# Single changes to a minibinder against an ArpU family regulator

The target was an ArpU family phage packaging/lysis transcriptional regulator from Lysinibacillus, or possibly one domain of it.

Target sequence: MKIRHIQLVDEKLTRKAVEEKIEKYRMYLLTVPADYLSKITASYSLAPANSDQFNSKTENAAIKRVEFELAREKYFNWMHKGLMSLKEDERQIIVRRYLQLETEYDIDIWMDLSIGKTKYYKKKWQAVLRLAFALKIEVYQQDRNEVS

The starting design was a helical minibinder of 71 residues: SSKPKFSKEEMDELIYMAEYALNSAKAGMNLKEVKELLRLLQKMEAKSPNEELASLLKEVEKELEEKEAQQ

Computed backbone of the complex, before any changes:
């Protein structure tokens, strides 16, 4: 007789895990020049190739910059891929609240979507949870033997 | 308890971001974004203290105060 127990997600710790990844996303986002970001987000697929001249005095600085920019792009791609697993309305909430440069307040989003506060937060937390699973960062409850 | 630690690569990225923030602050550019980046970097430094990062963040704070005093 073998029974597989279903592990339960720890919603608080999972939200915290997603919050931490969002904070890192925002740190990267805040290093993107505003002019460049608007071109990427508005035109899509028009990302300019960064081609600078090298000289011996700036070679290490240019390499460090390129390495950082590649890491940033990899992180954005990872987050965006996770976002594509969400339903369209769920994705919109997460992006507008957390991932665009000028974030929107929750109230402005739910008013624009014509949904109530309670339904909005239910959708928002469901979106956060789905994103956690898509990124593979969900946290499970620890089952422990309790004396009581 | 879990105590996250930043890898050398992760800390190097945080230091790079702090240098970026400092350069932007000195140029008087993107000060709103620099303030948010500073707050986030301070949170990260509190989790995994690093002397180079801490020093850079103090310089960013000083630059922001000087630029905001000018309005």
């Amino acid at each position: 007789m073998k029974i597989r127990h279903i592990q339960l997600v720890d919603e608080k710790l999972t939200r915290k895990a997603v919050e931490e990844k969002i904070e890192k996303y925002r740190m990267y986002l805040l290093t993107v020049p505003a002019d460049y970001l608007s071109k990427i987000t508005a035109s899509y697929s028009l990302a300019p190739a960064n081609s600078d001249q090298f000289n011996s005095k700036t070679e290490n600085a240019a390499i460090k910059r390129v390495e950082f920019e590649l890491a940033r792009e990899k992180y954005f791609n990872w987050m965006h891929k996770g976002l594509m697993s969400l339903k369209e309305d769920e994705r919109q909430i997460i992006v507008r609240r957390y991932l665009q440069l000028e974030t929107e307040y929750d109230i402005d989003i739910w008013m624009d979507l014509s949904i109530g506060k309670t339904k909005y937060y239910k959708k928002k937390w469901q979106a956060v949870l789905r994103l956690a699973f898509a990124l593979k960062i969900e946290v499970y409850q620890q089952d422990r033997n309790e004396v009581s | 308890s879990s105590k996250p630690k930043f890898s050398k690569e992760e800390m190097d990225e945080l230091i790079y971001m702090a240098e970026y923030a400092l350069n932007s602050a000195k140029a008087g550019m993107n000060l709103k974004e620099v303030k948010e980046l500073l707050r986030l970097l301070q949170k990260m430094e509190a989790k995994s203290p690093n002397e180079e990062l801490a020093s850079l963040l103090k310089e960013v704070e000083k630059e922001l105060e000087e630029k905001e005093a000018q309005q």

The site was mostly helical, running from target E23 to T31 and taking in R65 and F68, with E102 on a nearby loop. The binder met it with its first and second helices. All structures and binding outcomes here were computed, not measured. Each round made one change to the parent sequence, the best design up to that point, and was judged against it.

## Round 1: E33P

Binder E33, in the second helix, rested against target L30. With proline there, predicted affinity was essentially unchanged, and the parent sequence stayed. Proline only grazed L30, and binder M17 lost contact with target T31, suggesting that neither contact mattered much.

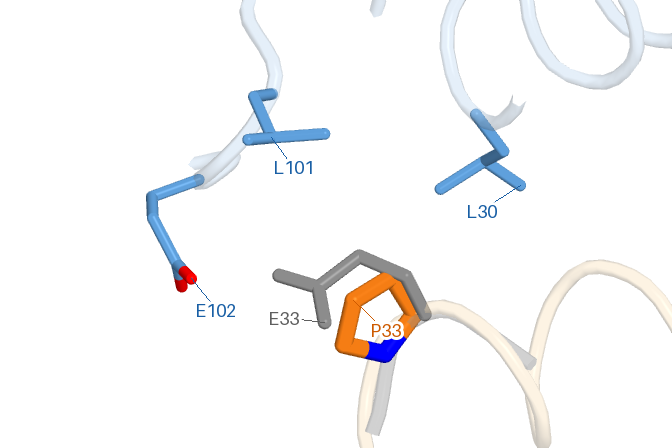
E33P near target L30, L101 and E102, with the old side chain in gray, the new one in orange and target residues in blue. These views use one predicted model apiece and draw its polar contacts as dashes; the discussion ignores those that don't recur across predictions.

## Round 2: M17W

In the first helix, binder M17 nestled among target M27, Y28, T31 and F68. Predicted affinity fell steeply with tryptophan, and the change was dropped. The variant could not be placed reliably on the target. A rigid double ring was probably too bulky for a space that flexible methionine could adapt to.

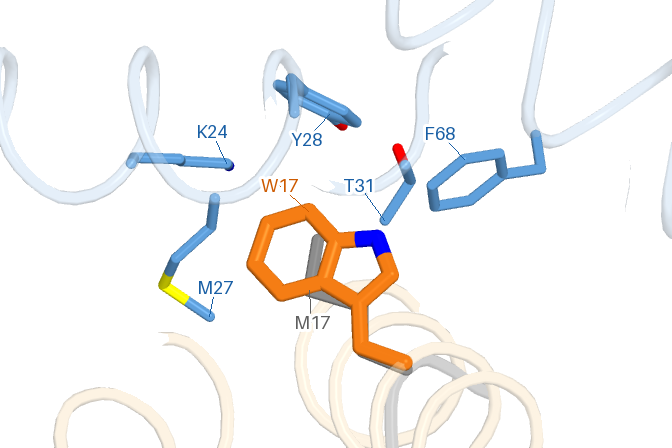
M17W with target K24, M27, Y28, T31 and F68.

## Round 3: L37Y

Binder L37 lay against target M27 and L30 from the second helix. The tyrosine variant was a far poorer predicted binder and was set aside. No convincing complex emerged, perhaps because the larger ring and its polar hydroxyl fitted badly against these nonpolar side chains.

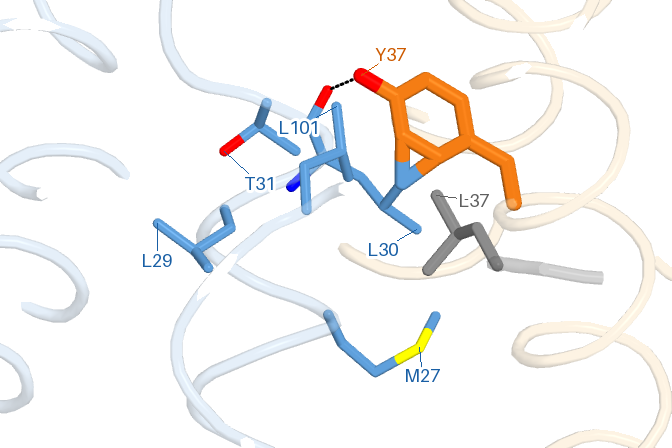
L37Y with target M27, L29, L30, T31 and L101.

## Round 4: L37S

Serine was next to replace the binder leucine facing target M27 and L30. This was expected to hurt binding badly, so leucine stayed. Serine left M27 and scarcely reached L30. Binder E33 picked up target L101, while binder L40 lost target R26. A small polar side chain likely left the hydrophobic patch poorly covered.

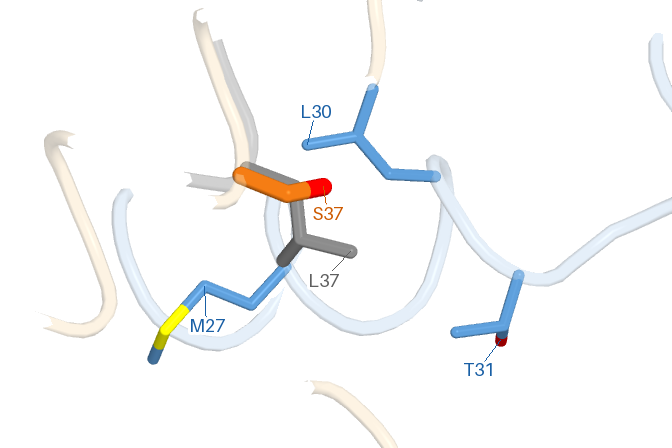
L37S with target M27, L30 and T31.

## Round 5: E19Y

Binder E19 sat in the first helix with no stable contact to the target. Tyrosine lowered predicted affinity and was not kept. It formed no lasting contact either, so the contacts left this decline unexplained.

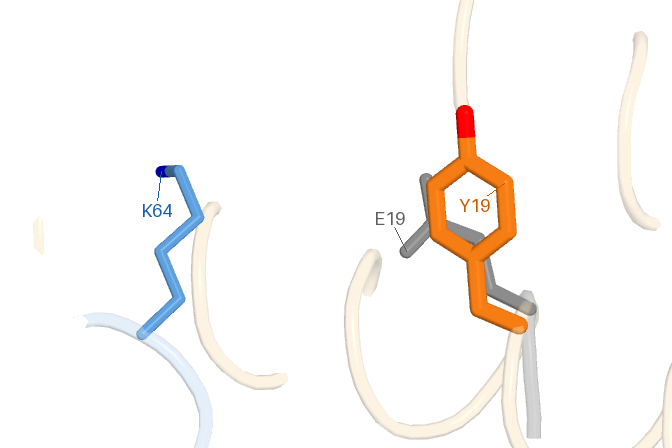
E19Y with target K64.

## Round 6: K43H

Binder K43, in the second helix, lay along target E23 and formed a salt bridge with it. Histidine gave a poorer predicted binder and was discarded. It hydrogen-bonded to E23, which binder M44 now also touched, but the salt bridge was gone. Binder E13, M17 and K47 lost their respective contacts with target F68, T31 and E20. Shorter and mostly neutral, histidine was probably a weaker partner for glutamate.

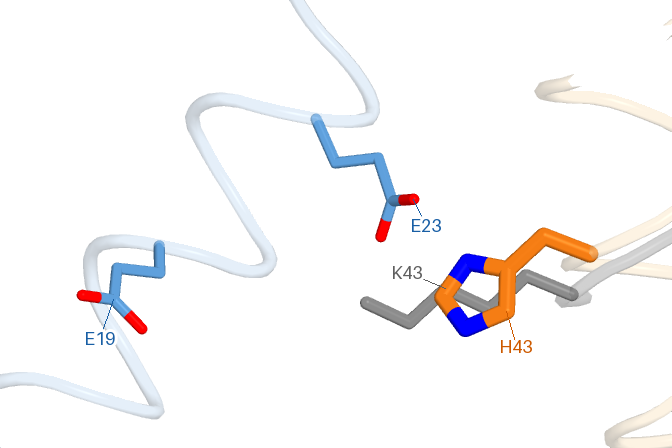
K43H with target E19 and E23.

## Round 7: E63A

Binder E63 belonged to the third helix and did not steadily touch the target. Predicted affinity rose with alanine, and this variant became the parent sequence. A63 also stayed clear of the target. Alanine favors helices and may have steadied the fold, though no contact explained the gain.

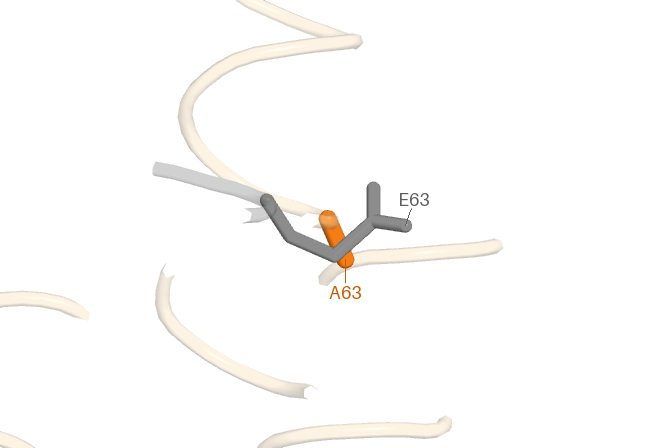
E63A, with no target residue close enough to draw.

## Round 8: P4A

Binder P4, in a loop near the N-terminus, had no regular partner on the target. Alanine made little difference to predicted binding and was not adopted. It found no partner either, consistent with a position remote from the interface.

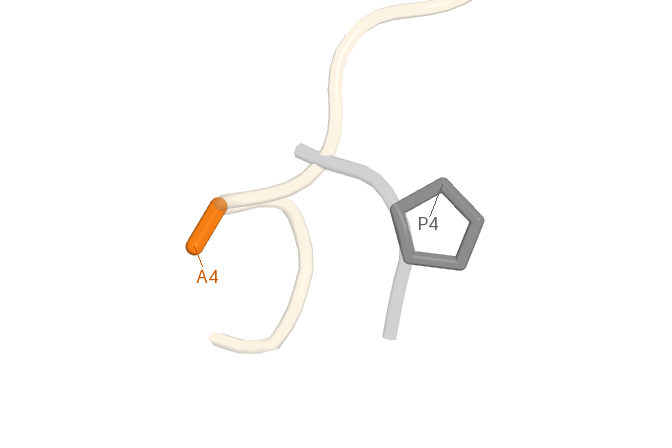
P4A, with the old binder laid onto the new pose and no target residue close enough to draw.

## Round 9: E13F

From the first helix, binder E13 leaned on target Y28 and hydrogen-bonded to it. Phenylalanine brought a sharp fall in predicted affinity, so glutamate remained. The ring touched target K24, M27, Y28 and F68 but could not make the hydrogen bond. Binder Y16 also lost target R65, and binder L40 lost target R26. Broader nonpolar contact apparently did not make up for the missing bond and disturbed packing.

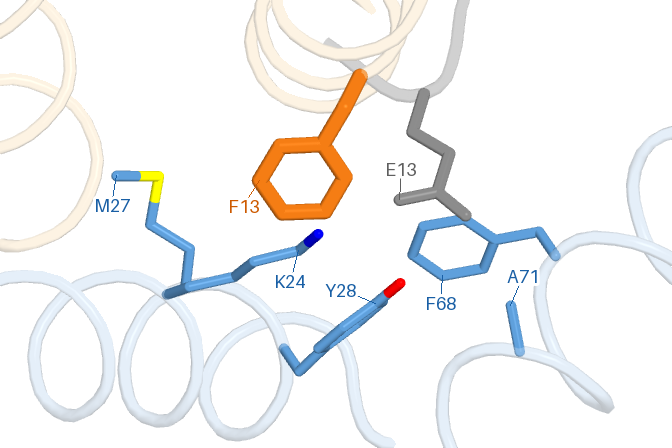
E13F with target K24, M27, Y28, F68 and A71.

## Round 10: M17E

Binder M17, in the cluster around target M27, Y28 and F68, was changed to glutamate. The result was a much poorer predicted binder, and methionine stayed. No dependable binding pose was found. Burying a charge among these largely nonpolar groups would probably cost the side chain its water with little in return.

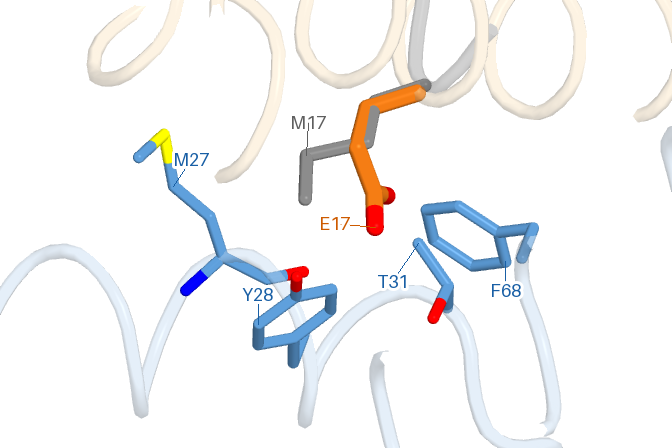
M17E, laid onto the earlier design's pose, with target M27, Y28, T31 and F68.

## Round 11: K43Q

Glutamine replaced binder K43, the salt-bridge partner of target E23. Predicted affinity fell, and lysine was retained. Glutamine hardly met E23, and binder L40 slipped away from target R26. Together with histidine, this suggested that polarity alone could not stand in for lysine's reach and positive charge.

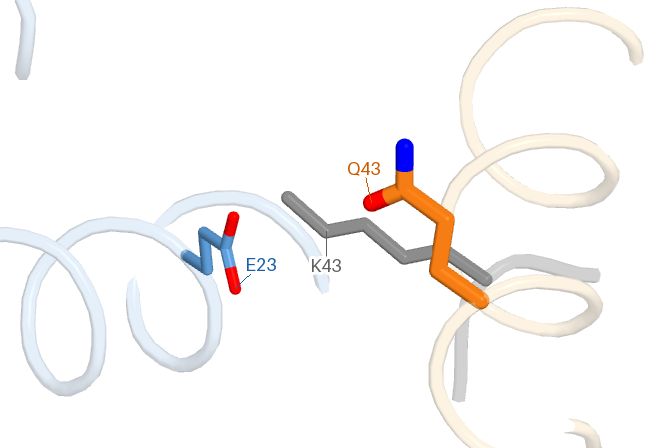
K43Q with target E23.

## Round 12: E36I

Binder E36, in the second helix, formed a salt bridge with target R26 and touched target L30. Isoleucine was expected to hurt binding severely and was rejected. It kept the L30 contact but gave up the salt bridge, and binder L40 lost R26 too. The charge pairing seemed to be the more valuable of glutamate's roles.

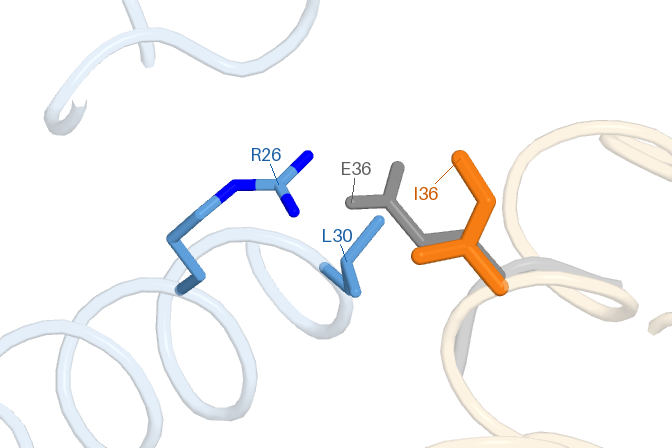
E36I with target R26 and L30.

## Round 13: M29K

Binder M29 lay in the loop between the first and second helices, without a persistent target contact. The lysine variant was a better predicted binder and took over as the parent sequence, carrying E63A with it. K29 made no persistent contact either. Lysine may have suited an exposed loop better, or felt a distant attraction to target D52, but the contacts established neither explanation.

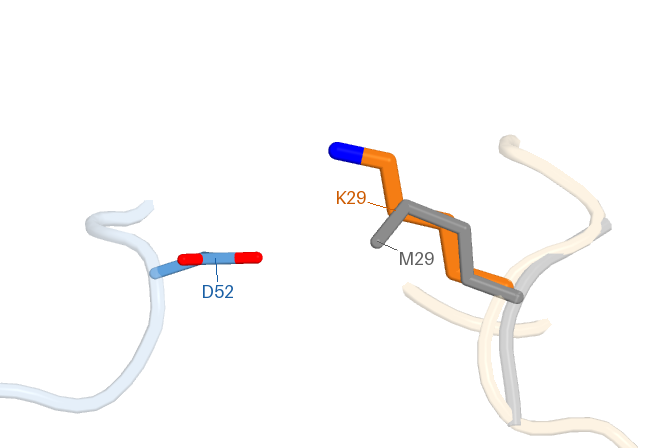
M29K with target D52.

## Round 14: K67E

In the third helix, binder K67 stood apart from the target. Reversing its charge with glutamate reduced predicted affinity, so the parent sequence stood. E67 was likewise out of contact, and the interface offered no explanation.

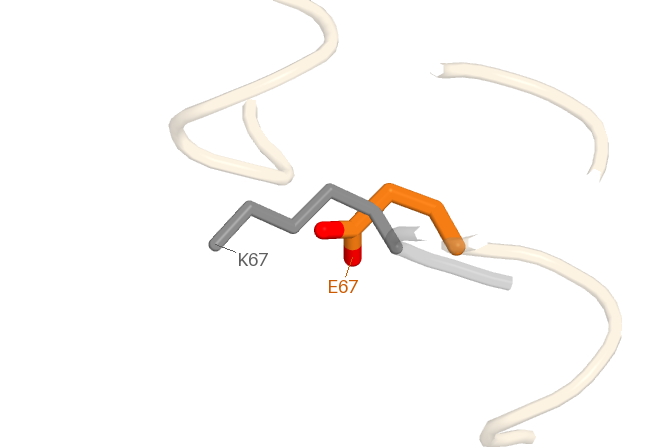
K67E, with no target residue close enough to draw.

## Round 15: K58E

Binder K58 was another third-helix lysine with no steady target contact. Predicted affinity held about level with glutamate, and the change was not carried forward. E58 also stayed off the target. Unlike position 67, this position appeared to tolerate either charge.

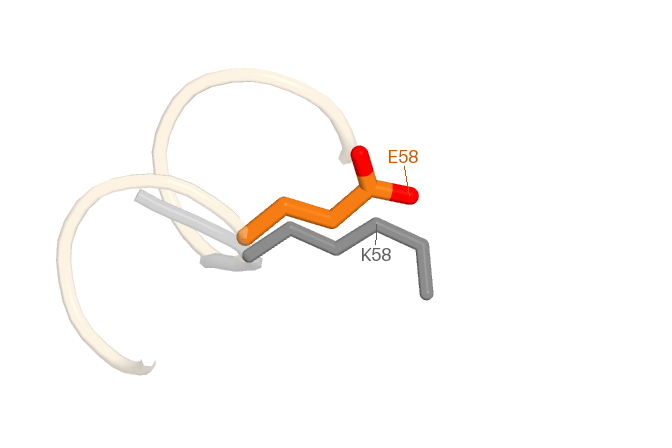
K58E, with no target residue close enough to draw.

## Round 16: L64I

Binder L64, also in the third helix, lay outside the interface. Isoleucine was expected neither to help nor to hurt appreciably, and leucine was kept. The new side chain did not engage the target, and its similar size and hydrophobicity probably left the helix much as before.

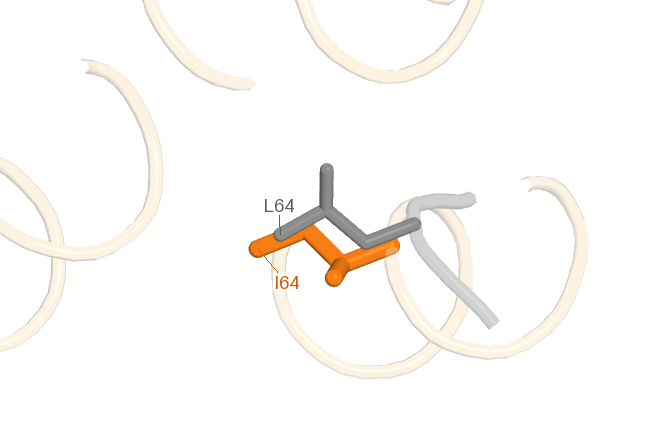
L64I, with no target residue close enough to draw.

## Round 17: M17P

In the current parent sequence, binder M17 touched target M27, Y28 and F68. Predicted affinity declined with proline, which was not kept. Proline still met M27 and F68 but missed Y28. Binder E13 stopped packing against Y28, binder L14 lost M27, and binder M44 gained target K24. Being compact and nonpolar may have made proline less damaging than tryptophan or glutamate, but it lacked methionine's reach and probably strained the helix.

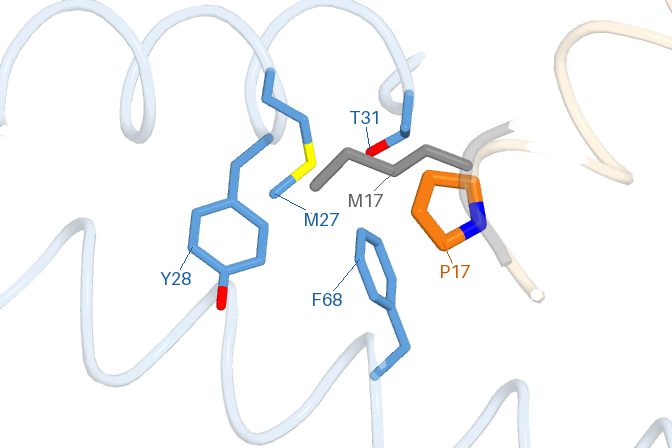
M17P with target M27, Y28, T31 and F68.

## Round 18: L37E

Binder L37, still covering target M27 and L30, was exchanged for glutamate. Predicted affinity dropped heavily, and the change was discarded. The complex had no trustworthy pose. Along with tyrosine and serine, this pointed to a need for a medium-sized, nonpolar side chain.

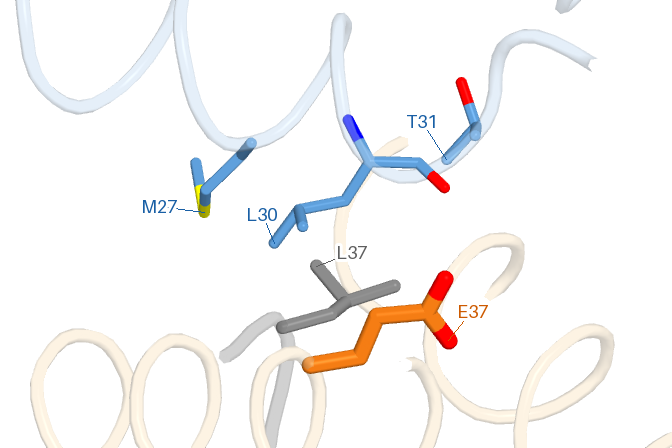
L37E with target M27, L30 and T31.

## The final design

The best design came from round 13 and combined E63A with M29K: SSKPKFSKEEMDELIYMAEYALNSAKAGKNLKEVKELLRLLQKMEAKSPNEELASLLKEVEKALEEKEAQQ

It was a better predicted binder than the starting design, with a confidently modelled interface, although neither changed residue steadily touched the target. Compared with the start, binder Y16, Y20 and N23 had gained contact with target F54, while a few interactions had lapsed, including the salt bridge from binder K47 to target E20.

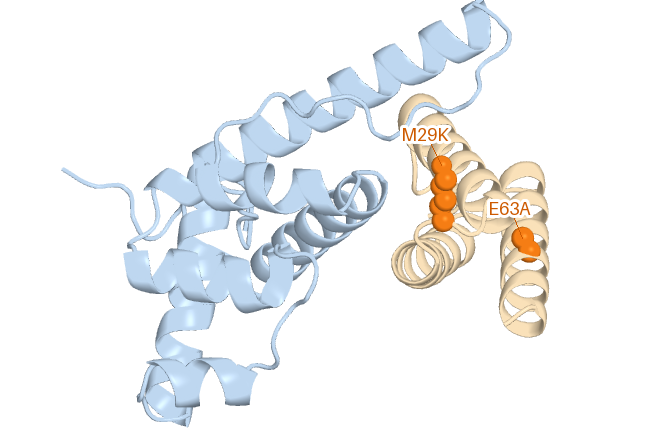
The whole final complex, with the target in pale blue, the binder in pale orange and the side chains that differ from the start as orange spheres.

## What this target wants from a binder

The predictions favored a hydrophobic center built around target M27. Binder position 17 did best with flexible, nonpolar methionine against target M27, Y28 and F68, and position 37 with leucine against target M27 and L30. Binder L14, L40 and M44 also surrounded M27, and binder Y16 and Y20 extended the interface, though these were never varied.

Around that center, the predictions favored matched polar partners: glutamate at binder position 13 to hydrogen-bond with target Y28, glutamate at 36 to pair with target R26, and lysine at 43 to pair with target E23. Binder K32 also paired with target E102 but went untested. Away from the contacts, lysine at binder position 29 and alanine at 63 were expected to help, and tyrosine at 19 and glutamate at 67 to hurt.

The predictions argued against large rings or negative charges at binder positions 17 and 37, proline at 17, serine at 37, and trading a salt bridge or hydrogen bond for nonpolar bulk.